# Mutating a nanobody against a HIRAN domain-containing protein

The target is a HIRAN domain-containing protein from Micrococcales, possibly just one domain of it. The site is a mixed surface of strands, loops and a helix, where nonpolar and aromatic side chains lie among charged ones.

Target sequence: MTTRTRVKGSAYAVSDAERARYGGREHLLIAEPDNEADPSAVAAYGKGHRVGYLSTARAASLAPLLAQLPGDAFRVTGSSTTSSTIVLWVDVPKVEPLRRFVRSSA

Starting nanobody: QVQLQESGGGLVQPGGSLRLSCAASGSPLRYYDTGWYRQPPGKQREWVATIISGGKLLYADSVKGRFAISRDNAKNTVYLQMNDLKPEDTAVYYCNANSRSSNSWGQGTQVTVSS

A model of the two together, with the target as the first chain:
Amino acid sequence: MTTRTRVKGSAYAVSDAERARYGGREHLLIAEPDNEADPSAVAAYGKGHRVGYLSTARAASLAPLLAQLPGDAFRVTGSSTTSSTIVLWVDVPKVEPLRRFVRSSA
Amino acid sequence: QVQLQESGGGLVQPGGSLRLSCAASGSPLRYYDTGWYRQPPGKQREWVATIISGGKLLYADSVKGRFAISRDNAKNTVYLQMNDLKPEDTAVYYCNANSRSSNSWGQGTQVTVSS
Repeated sequence: MTTRTRVKGSAYAVSDAERARYGGREHLLIAEPDNEADPSAVAAYGKGHRVGYLSTARAASLAPLLAQLPGDAFRVTGSSTTSSTIVLWVDVPKVEPLRRFVRSSA
Repeated sequence: QVQLQESGGGLVQPGGSLRLSCAASGSPLRYYDTGWYRQPPGKQREWVATIISGGKLLYADSVKGRFAISRDNAKNTVYLQMNDLKPEDTAVYYCNANSRSSNSWGQGTQVTVSS
């Protein structure tokens, strides 16, 4: 039903200290259709703060489907791993199950 | 650089309401994710609500349906309307304005919910 994916694109805005503080077991995914650099961008938020983005490829496949769901934000399970830095992960819906869910909710 | 000042805290009975204000100077809040956080006695600061710079509203589960965050761009102020207050809402409430380049906090306003 879900696949674990890395939260990316946080090098300038989010430190390891911020990832430790705002990362957790729950994140919100929020599409950014007004993002001029990438209108399919999907941001991840933890405890009210932006902690990064889904990869371009993942966001492109998910954003159109998430846009068909009710609500402004999409709750997902989060986790983290630590090696040389803190990496945040989110469990995102797989595309085919999500597509079926969106059709059954229309 | 944005400067933040909270107001509107006080003592209220359970079931009551308060509106908190976070007035900003130095930069327009429409360019920031602006949020409310609270620190209950003896506990760590916890997130309450955020208005994203684009206007989307996010709420912690514990306050959904009772609290409403809003922004008045003309007054450069973010509000937290708190309804149906409970003793567990007792905390110092802090305003935060966050962008890719900056992260500013107010000094906090005390909210006490007690019978």

Residues are numbered sequentially along each chain, not by an antibody scheme. All structures and binding outcomes here are computed, and none has been tested experimentally.

At the start, the binder's D33 in CDR1 pairs with target R50 and hydrogen-bonds to target Y45. In CDR2, I52 and L58 cover a strand patch formed by target L28, I30 and Y45. The framework joins in, with Y37 and W47 meeting the target's K47–H49 turn. Each variant is compared with the baseline, the best design up to that point.

## 1. I52V and K56I

On this prediction, I52V with K56I would make binding stronger. Both lie in CDR2. The smaller V52 still rests on target Y45. K56 lay against target I30 and D72 and hydrogen-bonded to the A31 backbone, while I56 keeps only the D72 contact. The contacts don't explain the gain, though isoleucine may cost less to bury than lysine. This variant becomes the baseline.

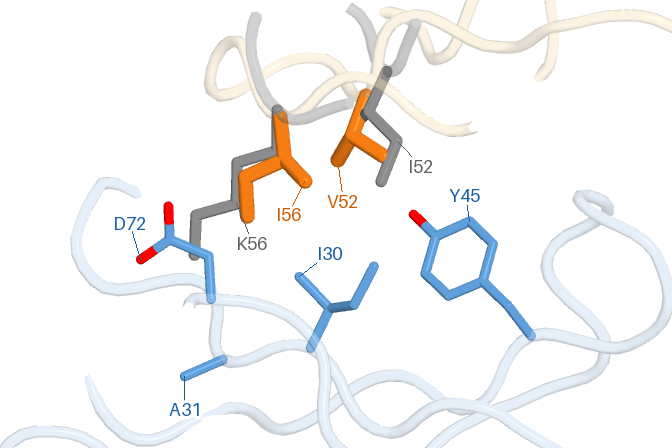
K56I and I52V near target I30, A31, Y45 and D72, with old side chains gray, new ones orange and target residues blue. Each close-up shows one of several predicted models, with close polar atoms joined by dashes; some don't hold up in repeat predictions, and the text doesn't count them.

## 2. N96R and S99D

With N96R and S99D in CDR3, the modelled hold on the target is neither tighter nor looser. N96 only grazed target H49, whereas R96 lies against it, hydrogen-bonds to it and forms a salt bridge with target E18. D99, however, loses the backbone hydrogen bond that S99 made to target R50. The effects may cancel, or the new bridge may barely repay the water it displaces. The baseline stays.

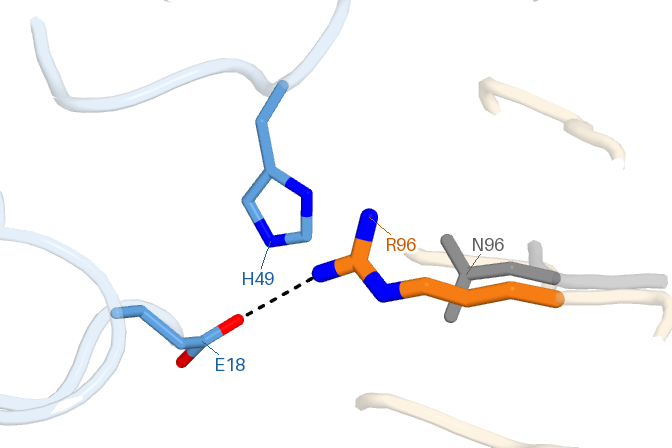
N96R beside target E18 and H49.

## 3. D33L and R100M

Together, D33L and R100M lower predicted affinity sharply, leaving no reliable bound structure. Leucine cannot reproduce D33's salt bridge to target R50 or its hydrogen bond to Y45. In CDR3, methionine gives up R100's salt bridge to target E32 and hydrogen bond to Y53. Either loss could be responsible, and neither mutation is kept.

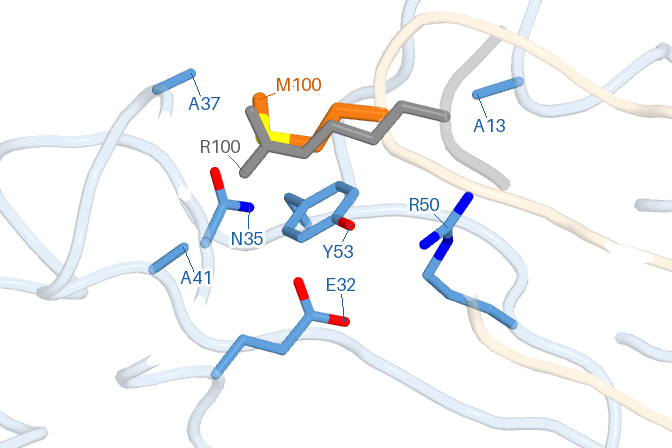
R100M near target E32, R50 and Y53.

## 4. L58F and S99V

The L58F and S99V mutations leave predicted affinity essentially intact. Binder L58 covers target L28 and I30, and the larger F58 extends to Y45 and G48, so the patch seems to have room for a nonpolar ring. V99 makes no lasting contact. Elsewhere, binder D61 gains a salt bridge to target R75, while Y37 loses its hydrogen bond to target H49. The baseline is unchanged.

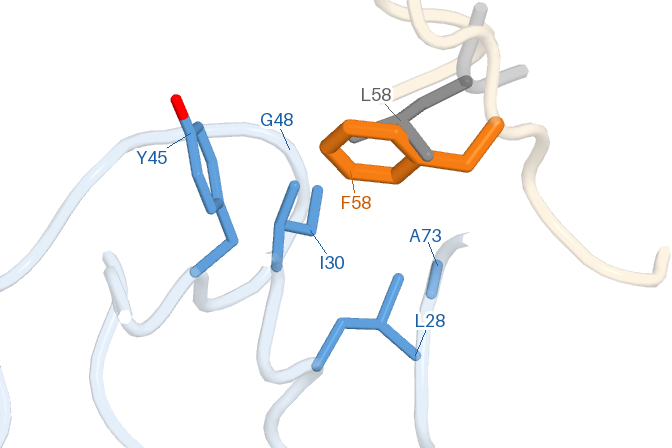
L58F against target L28, I30, Y45 and G48.

## 5. I56N and L58S

Relative to the baseline, I56N with L58S is predicted to bind far worse, and the complex cannot be modelled with confidence. Binder I56 rested on target D72, and L58 on L28 and I30. Making both polar probably strips CDR2 of its hydrophobic grip, with serine too short to cover the patch. Both are dropped.

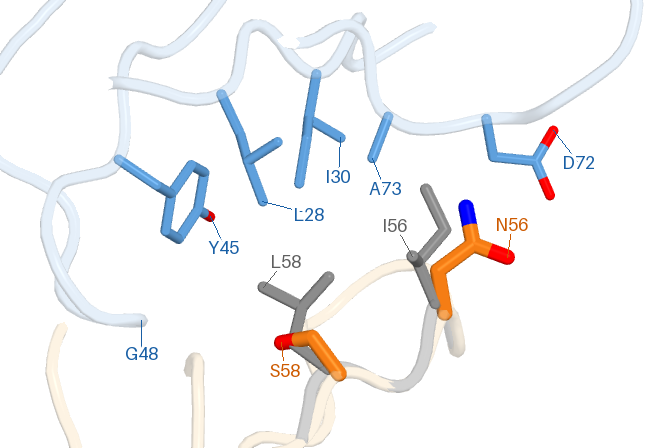
I56N and L58S laid onto the earlier design's pose, near target L28, I30 and D72.

## 6. D33I and S99W

On this prediction, D33I with S99W would make binding much weaker, with no dependable pose. Isoleucine offers neither a charge for target R50 nor an acceptor for the Y45 hydroxyl. Tryptophan adds considerable bulk where S99's backbone met R50. Position 99 has already tolerated other residues, so I suspect D33I, though crowding remains possible. The variant is set aside.

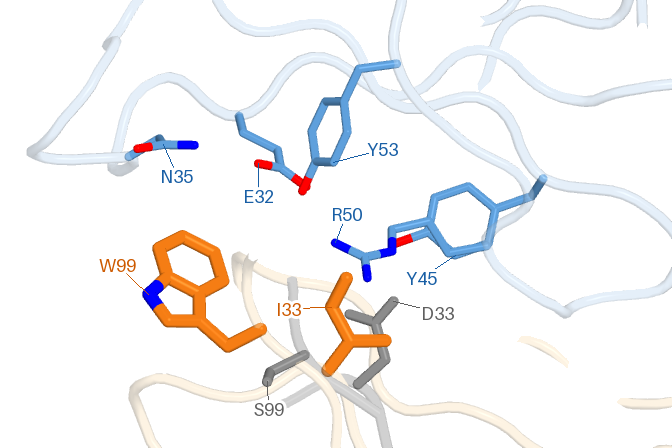
D33I and S99W near target Y45, R50 and Y53.

## 7. N98S and S99N

Changing CDR3 by N98S and S99N leaves the computed hold about the same. Binder N98 and the S99 backbone both hydrogen-bonded to target R50. Now S98 has no stable partner, and N99 only brushes target A13 and R50. Those bonds appear dispensable, perhaps because water replaces them easily. The baseline stands.

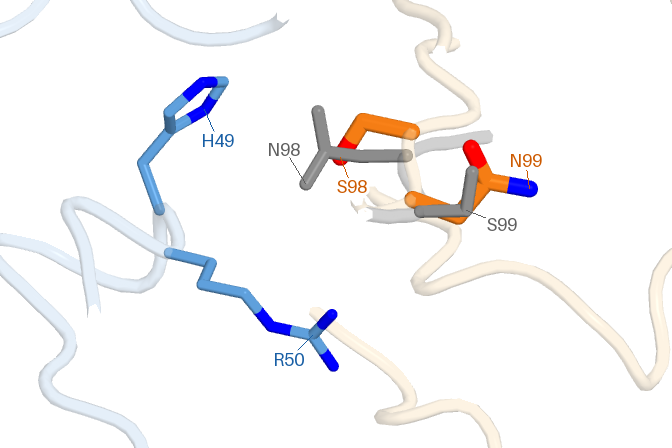
N98S and S99N beside target H49 and R50.

## 8. D33F and R100D

The D33F and R100D pair lowers predicted affinity steeply, and no convincing complex emerges. Phenylalanine could in principle stack on target Y45, but it removes the counter-charge to target R50. D100 puts an acid where arginine paired with target E32, which may turn attraction into repulsion. Neither is carried forward.

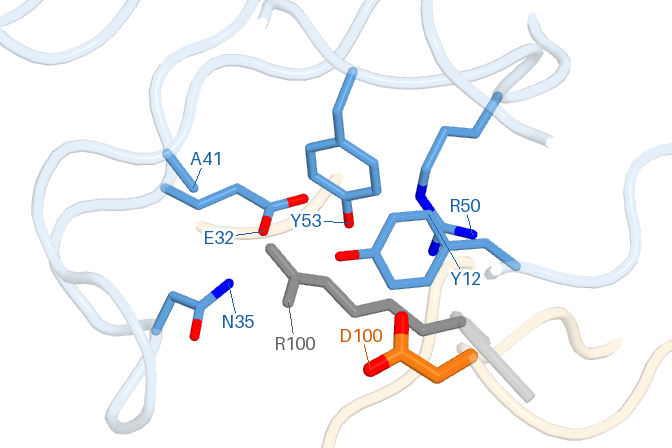
R100D laid onto the earlier design's pose, near target E32, R50 and Y53.

## 9. V52I and N103S

The V52I and N103S mutations have little effect on predicted affinity. The restored I52 touches target I30 as well as Y45, while S103 in CDR3 loses asparagine's hydrogen bond to target E18. Either branched residue seems acceptable at 52. That hints that K56I drove the gain in variant 1, although N103S clouds the comparison. V52 and N103 stay.

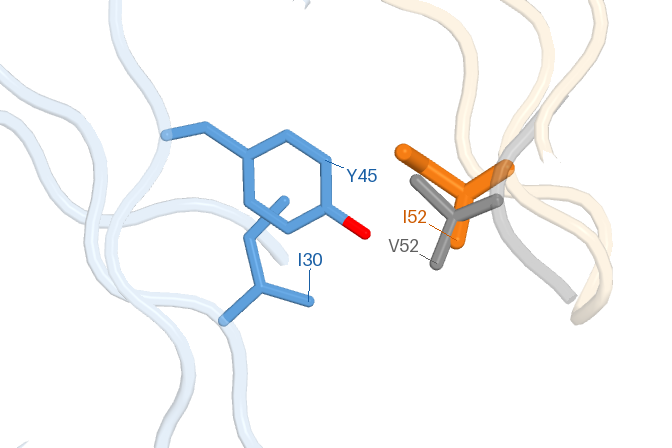
V52I against target I30 and Y45.

## 10. I56E and L58A

Compared with the baseline, I56E with L58A is expected to bind far worse, and its placement on the target is uncertain. Glutamate brings a negative charge to the position beside target D72, and alanine withdraws most of the side chain covering target L28 and I30. Repulsion and lost packing are both plausible causes. The pair is discarded.

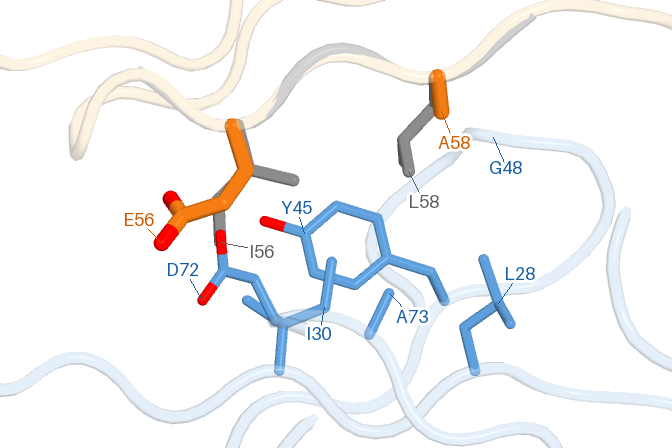
I56E and L58A laid onto the earlier design's pose, near target L28, I30 and D72.

## 11. D33Y and N103Y

On this prediction, D33Y with N103Y would weaken binding greatly, leaving no trustworthy pose. Tyrosine can hydrogen-bond, but it is much larger than aspartate and cannot form the salt bridge to target R50. Y103 replaces the asparagine bonded to target E18. That bond seemed expendable in variant 9, which points toward position 33. The baseline holds.

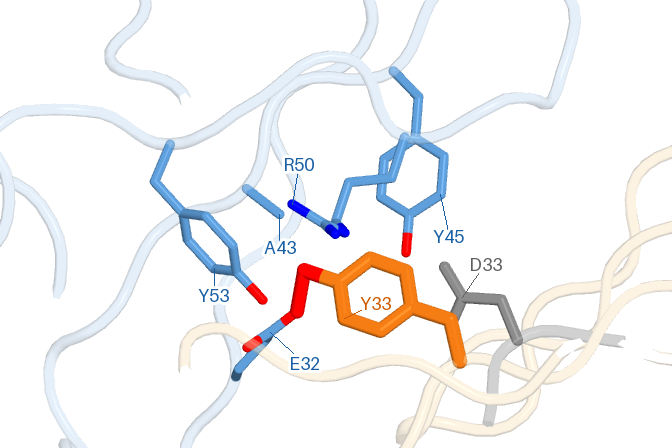
D33Y near target Y45, R50 and Y53.

## 12. D33Y and L58Y

With D33Y and L58Y, the modelled hold is far looser, and the binder finds no clear seat. The charge pair with target R50 is again removed, and Y58 brings a hydroxyl to the nonpolar surface of target L28 and I30. D33Y has fared badly with another partner, so this says little about L58Y itself. Neither is retained.

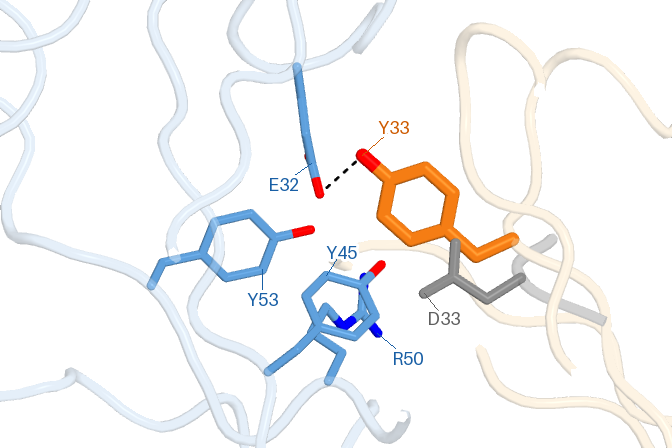
D33Y beside target E32, Y45, R50 and Y53.

## 13. I56H and R100L

Combining I56H and R100L lowers predicted affinity markedly, and no bound arrangement is well supported. Histidine puts a polar ring where isoleucine lay against target D72. Leucine cannot make arginine's polar links to target E32 and Y53. Binder D33 and L58 are untouched, so they are evidently not enough by themselves. The baseline is kept.

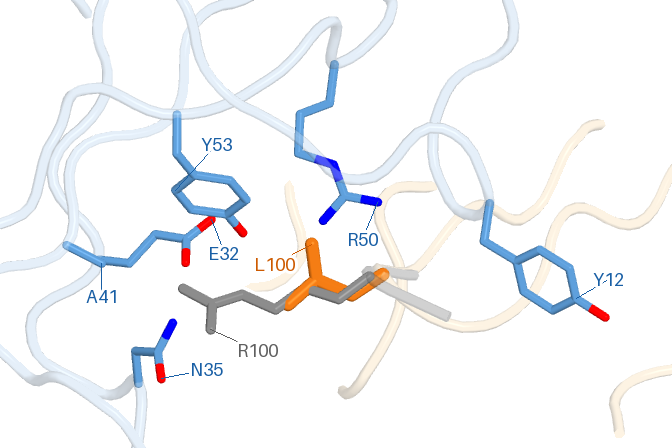
R100L near target Y12, E32 and Y53.

## 14. L58Y and S99T

The L58Y and S99T mutations severely compromise predicted affinity, and the docking becomes unreliable. Threonine is a mild replacement for S99, whose bond to target R50 came from its backbone. Variant 4 tolerated F58 with V99, so the likelier culprit is tyrosine's extra hydroxyl, which may be crowded or left unpaired near target L28 and I30. Both mutations are dropped.

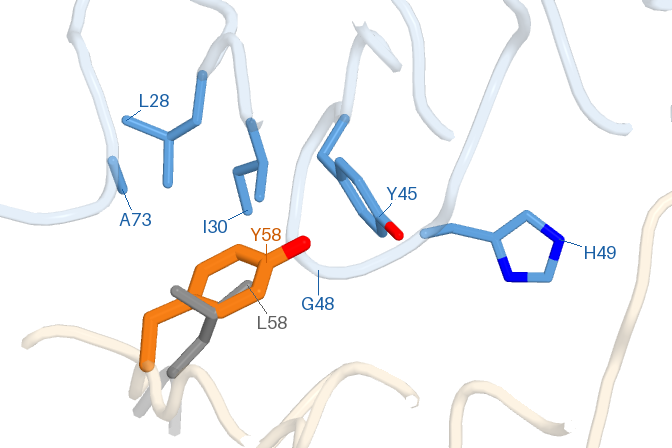
L58Y against target L28, I30, Y45 and G48.

## 15. L58K and R100L

Relative to the baseline, L58K with R100L is predicted to bind much worse, with no credible complex. Lysine brings a charge onto the hydrophobic patch at target L28 and I30, where burying it should be costly. L100 again forfeits the bonds to target E32 and Y53. Their shares cannot be separated, and the baseline stays.

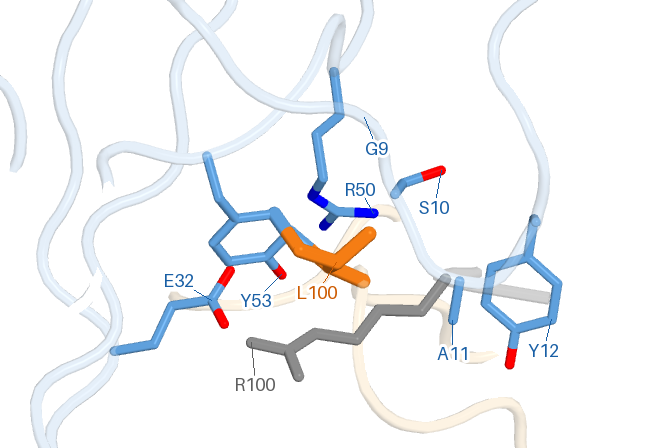
R100L near target A11, Y12, E32 and Y53.

## 16. S53K and R100P

On this prediction, S53K with R100P would make binding stronger. P100 abandons target E32 and Y53 and settles against Y12, while binder N98 comes to rest on target H49. Arginine's salt bridge is therefore not essential. Proline may stiffen CDR3 in a useful shape, as the other replacements at 100 could not. In CDR2, S53 had no regular partner, and K53 sits near the like-charged target R50, an unpromising contact. Neither mutation is tested alone, and both enter the baseline.

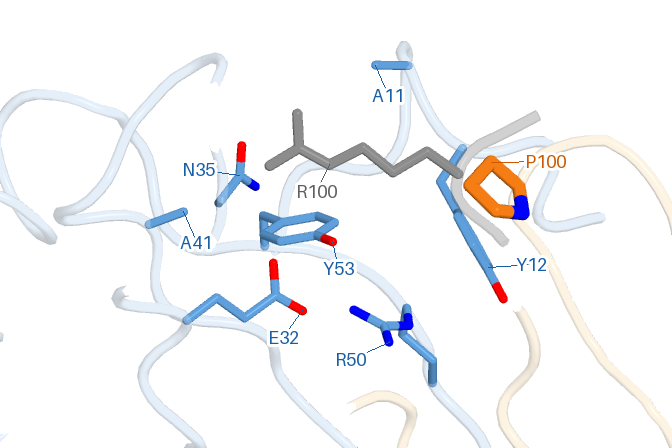
R100P near target A11, Y12, E32 and Y53.

## 17. D33L and P100G

After D33L and P100G, the computed hold is far looser, and the pose is no longer well defined. Leucine removes the polar links to target Y45 and R50. Glycine takes away the ring resting on target Y12 and probably loosens the loop. Both could contribute, so D33 and P100 remain.

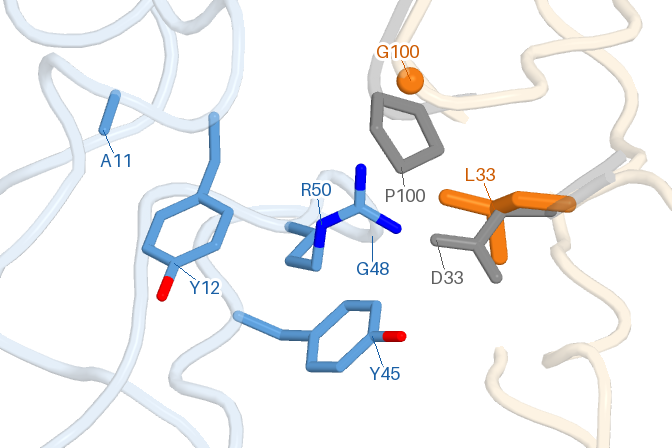
D33L and P100G near target Y12, Y45 and R50.

## 18. T34V and G54S

Together, T34V in CDR1 and G54S in CDR2 raise predicted affinity. Neither position touches the target consistently, before or after. Binder D61 gains a salt bridge to target R75, but that also appeared in variant 4 without a net benefit. The contacts leave the gain unexplained, though the mutations may steady the nanobody's own loops. Both are kept.

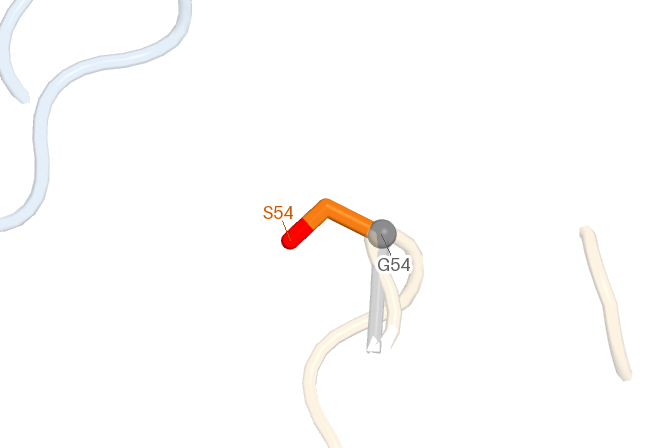
G54S, with no target residue close enough to be drawn.

## What this target asks of a binder

The best design is variant 18, carrying T34V, I52V, S53K, G54S, K56I and R100P. It is predicted to bind far better than the starting nanobody, with a confidently modelled interface.

Final sequence: QVQLQESGGGLVQPGGSLRLSCAASGSPLRYYDVGWYRQPPGKQREWVATIVKSGILLYADSVKGRFAISRDNAKNTVYLQMNDLKPEDTAVYYCNANSPSSNSWGQGTQVTVSS

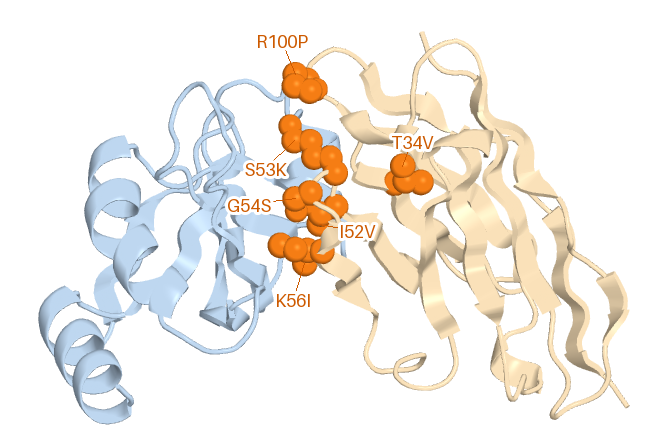
The final complex, with the target pale blue, the binder pale orange and side chains that differ from the start as orange spheres.

The predictions favor aspartate at binder position 33, facing target R50 and Y45. Every variant with a hydrophobic or aromatic residue there fares far worse, although each carries a second mutation.

They also favor a nonpolar CDR2 face over target L28, I30 and Y45: valine or isoleucine at 52, isoleucine at 56, and leucine or phenylalanine at 58. In CDR3, the preferred design sets proline at 100 against target A11 and Y12, alongside K53 in CDR2. Framework W47 and CDR2's T50 hold the target's K47–G48 turn in both the starting and final models, but are never varied.

Binder positions 96, 98, 99 and 103 look more forgiving, and adding polar contacts there brings no clear predicted gain. What the predictions disfavor is losing the acid at 33, putting a small, charged or hydroxyl-bearing residue at 58, and, less certainly, placing asparagine, glutamate or histidine at 56 or a flexible or acidic replacement at 100.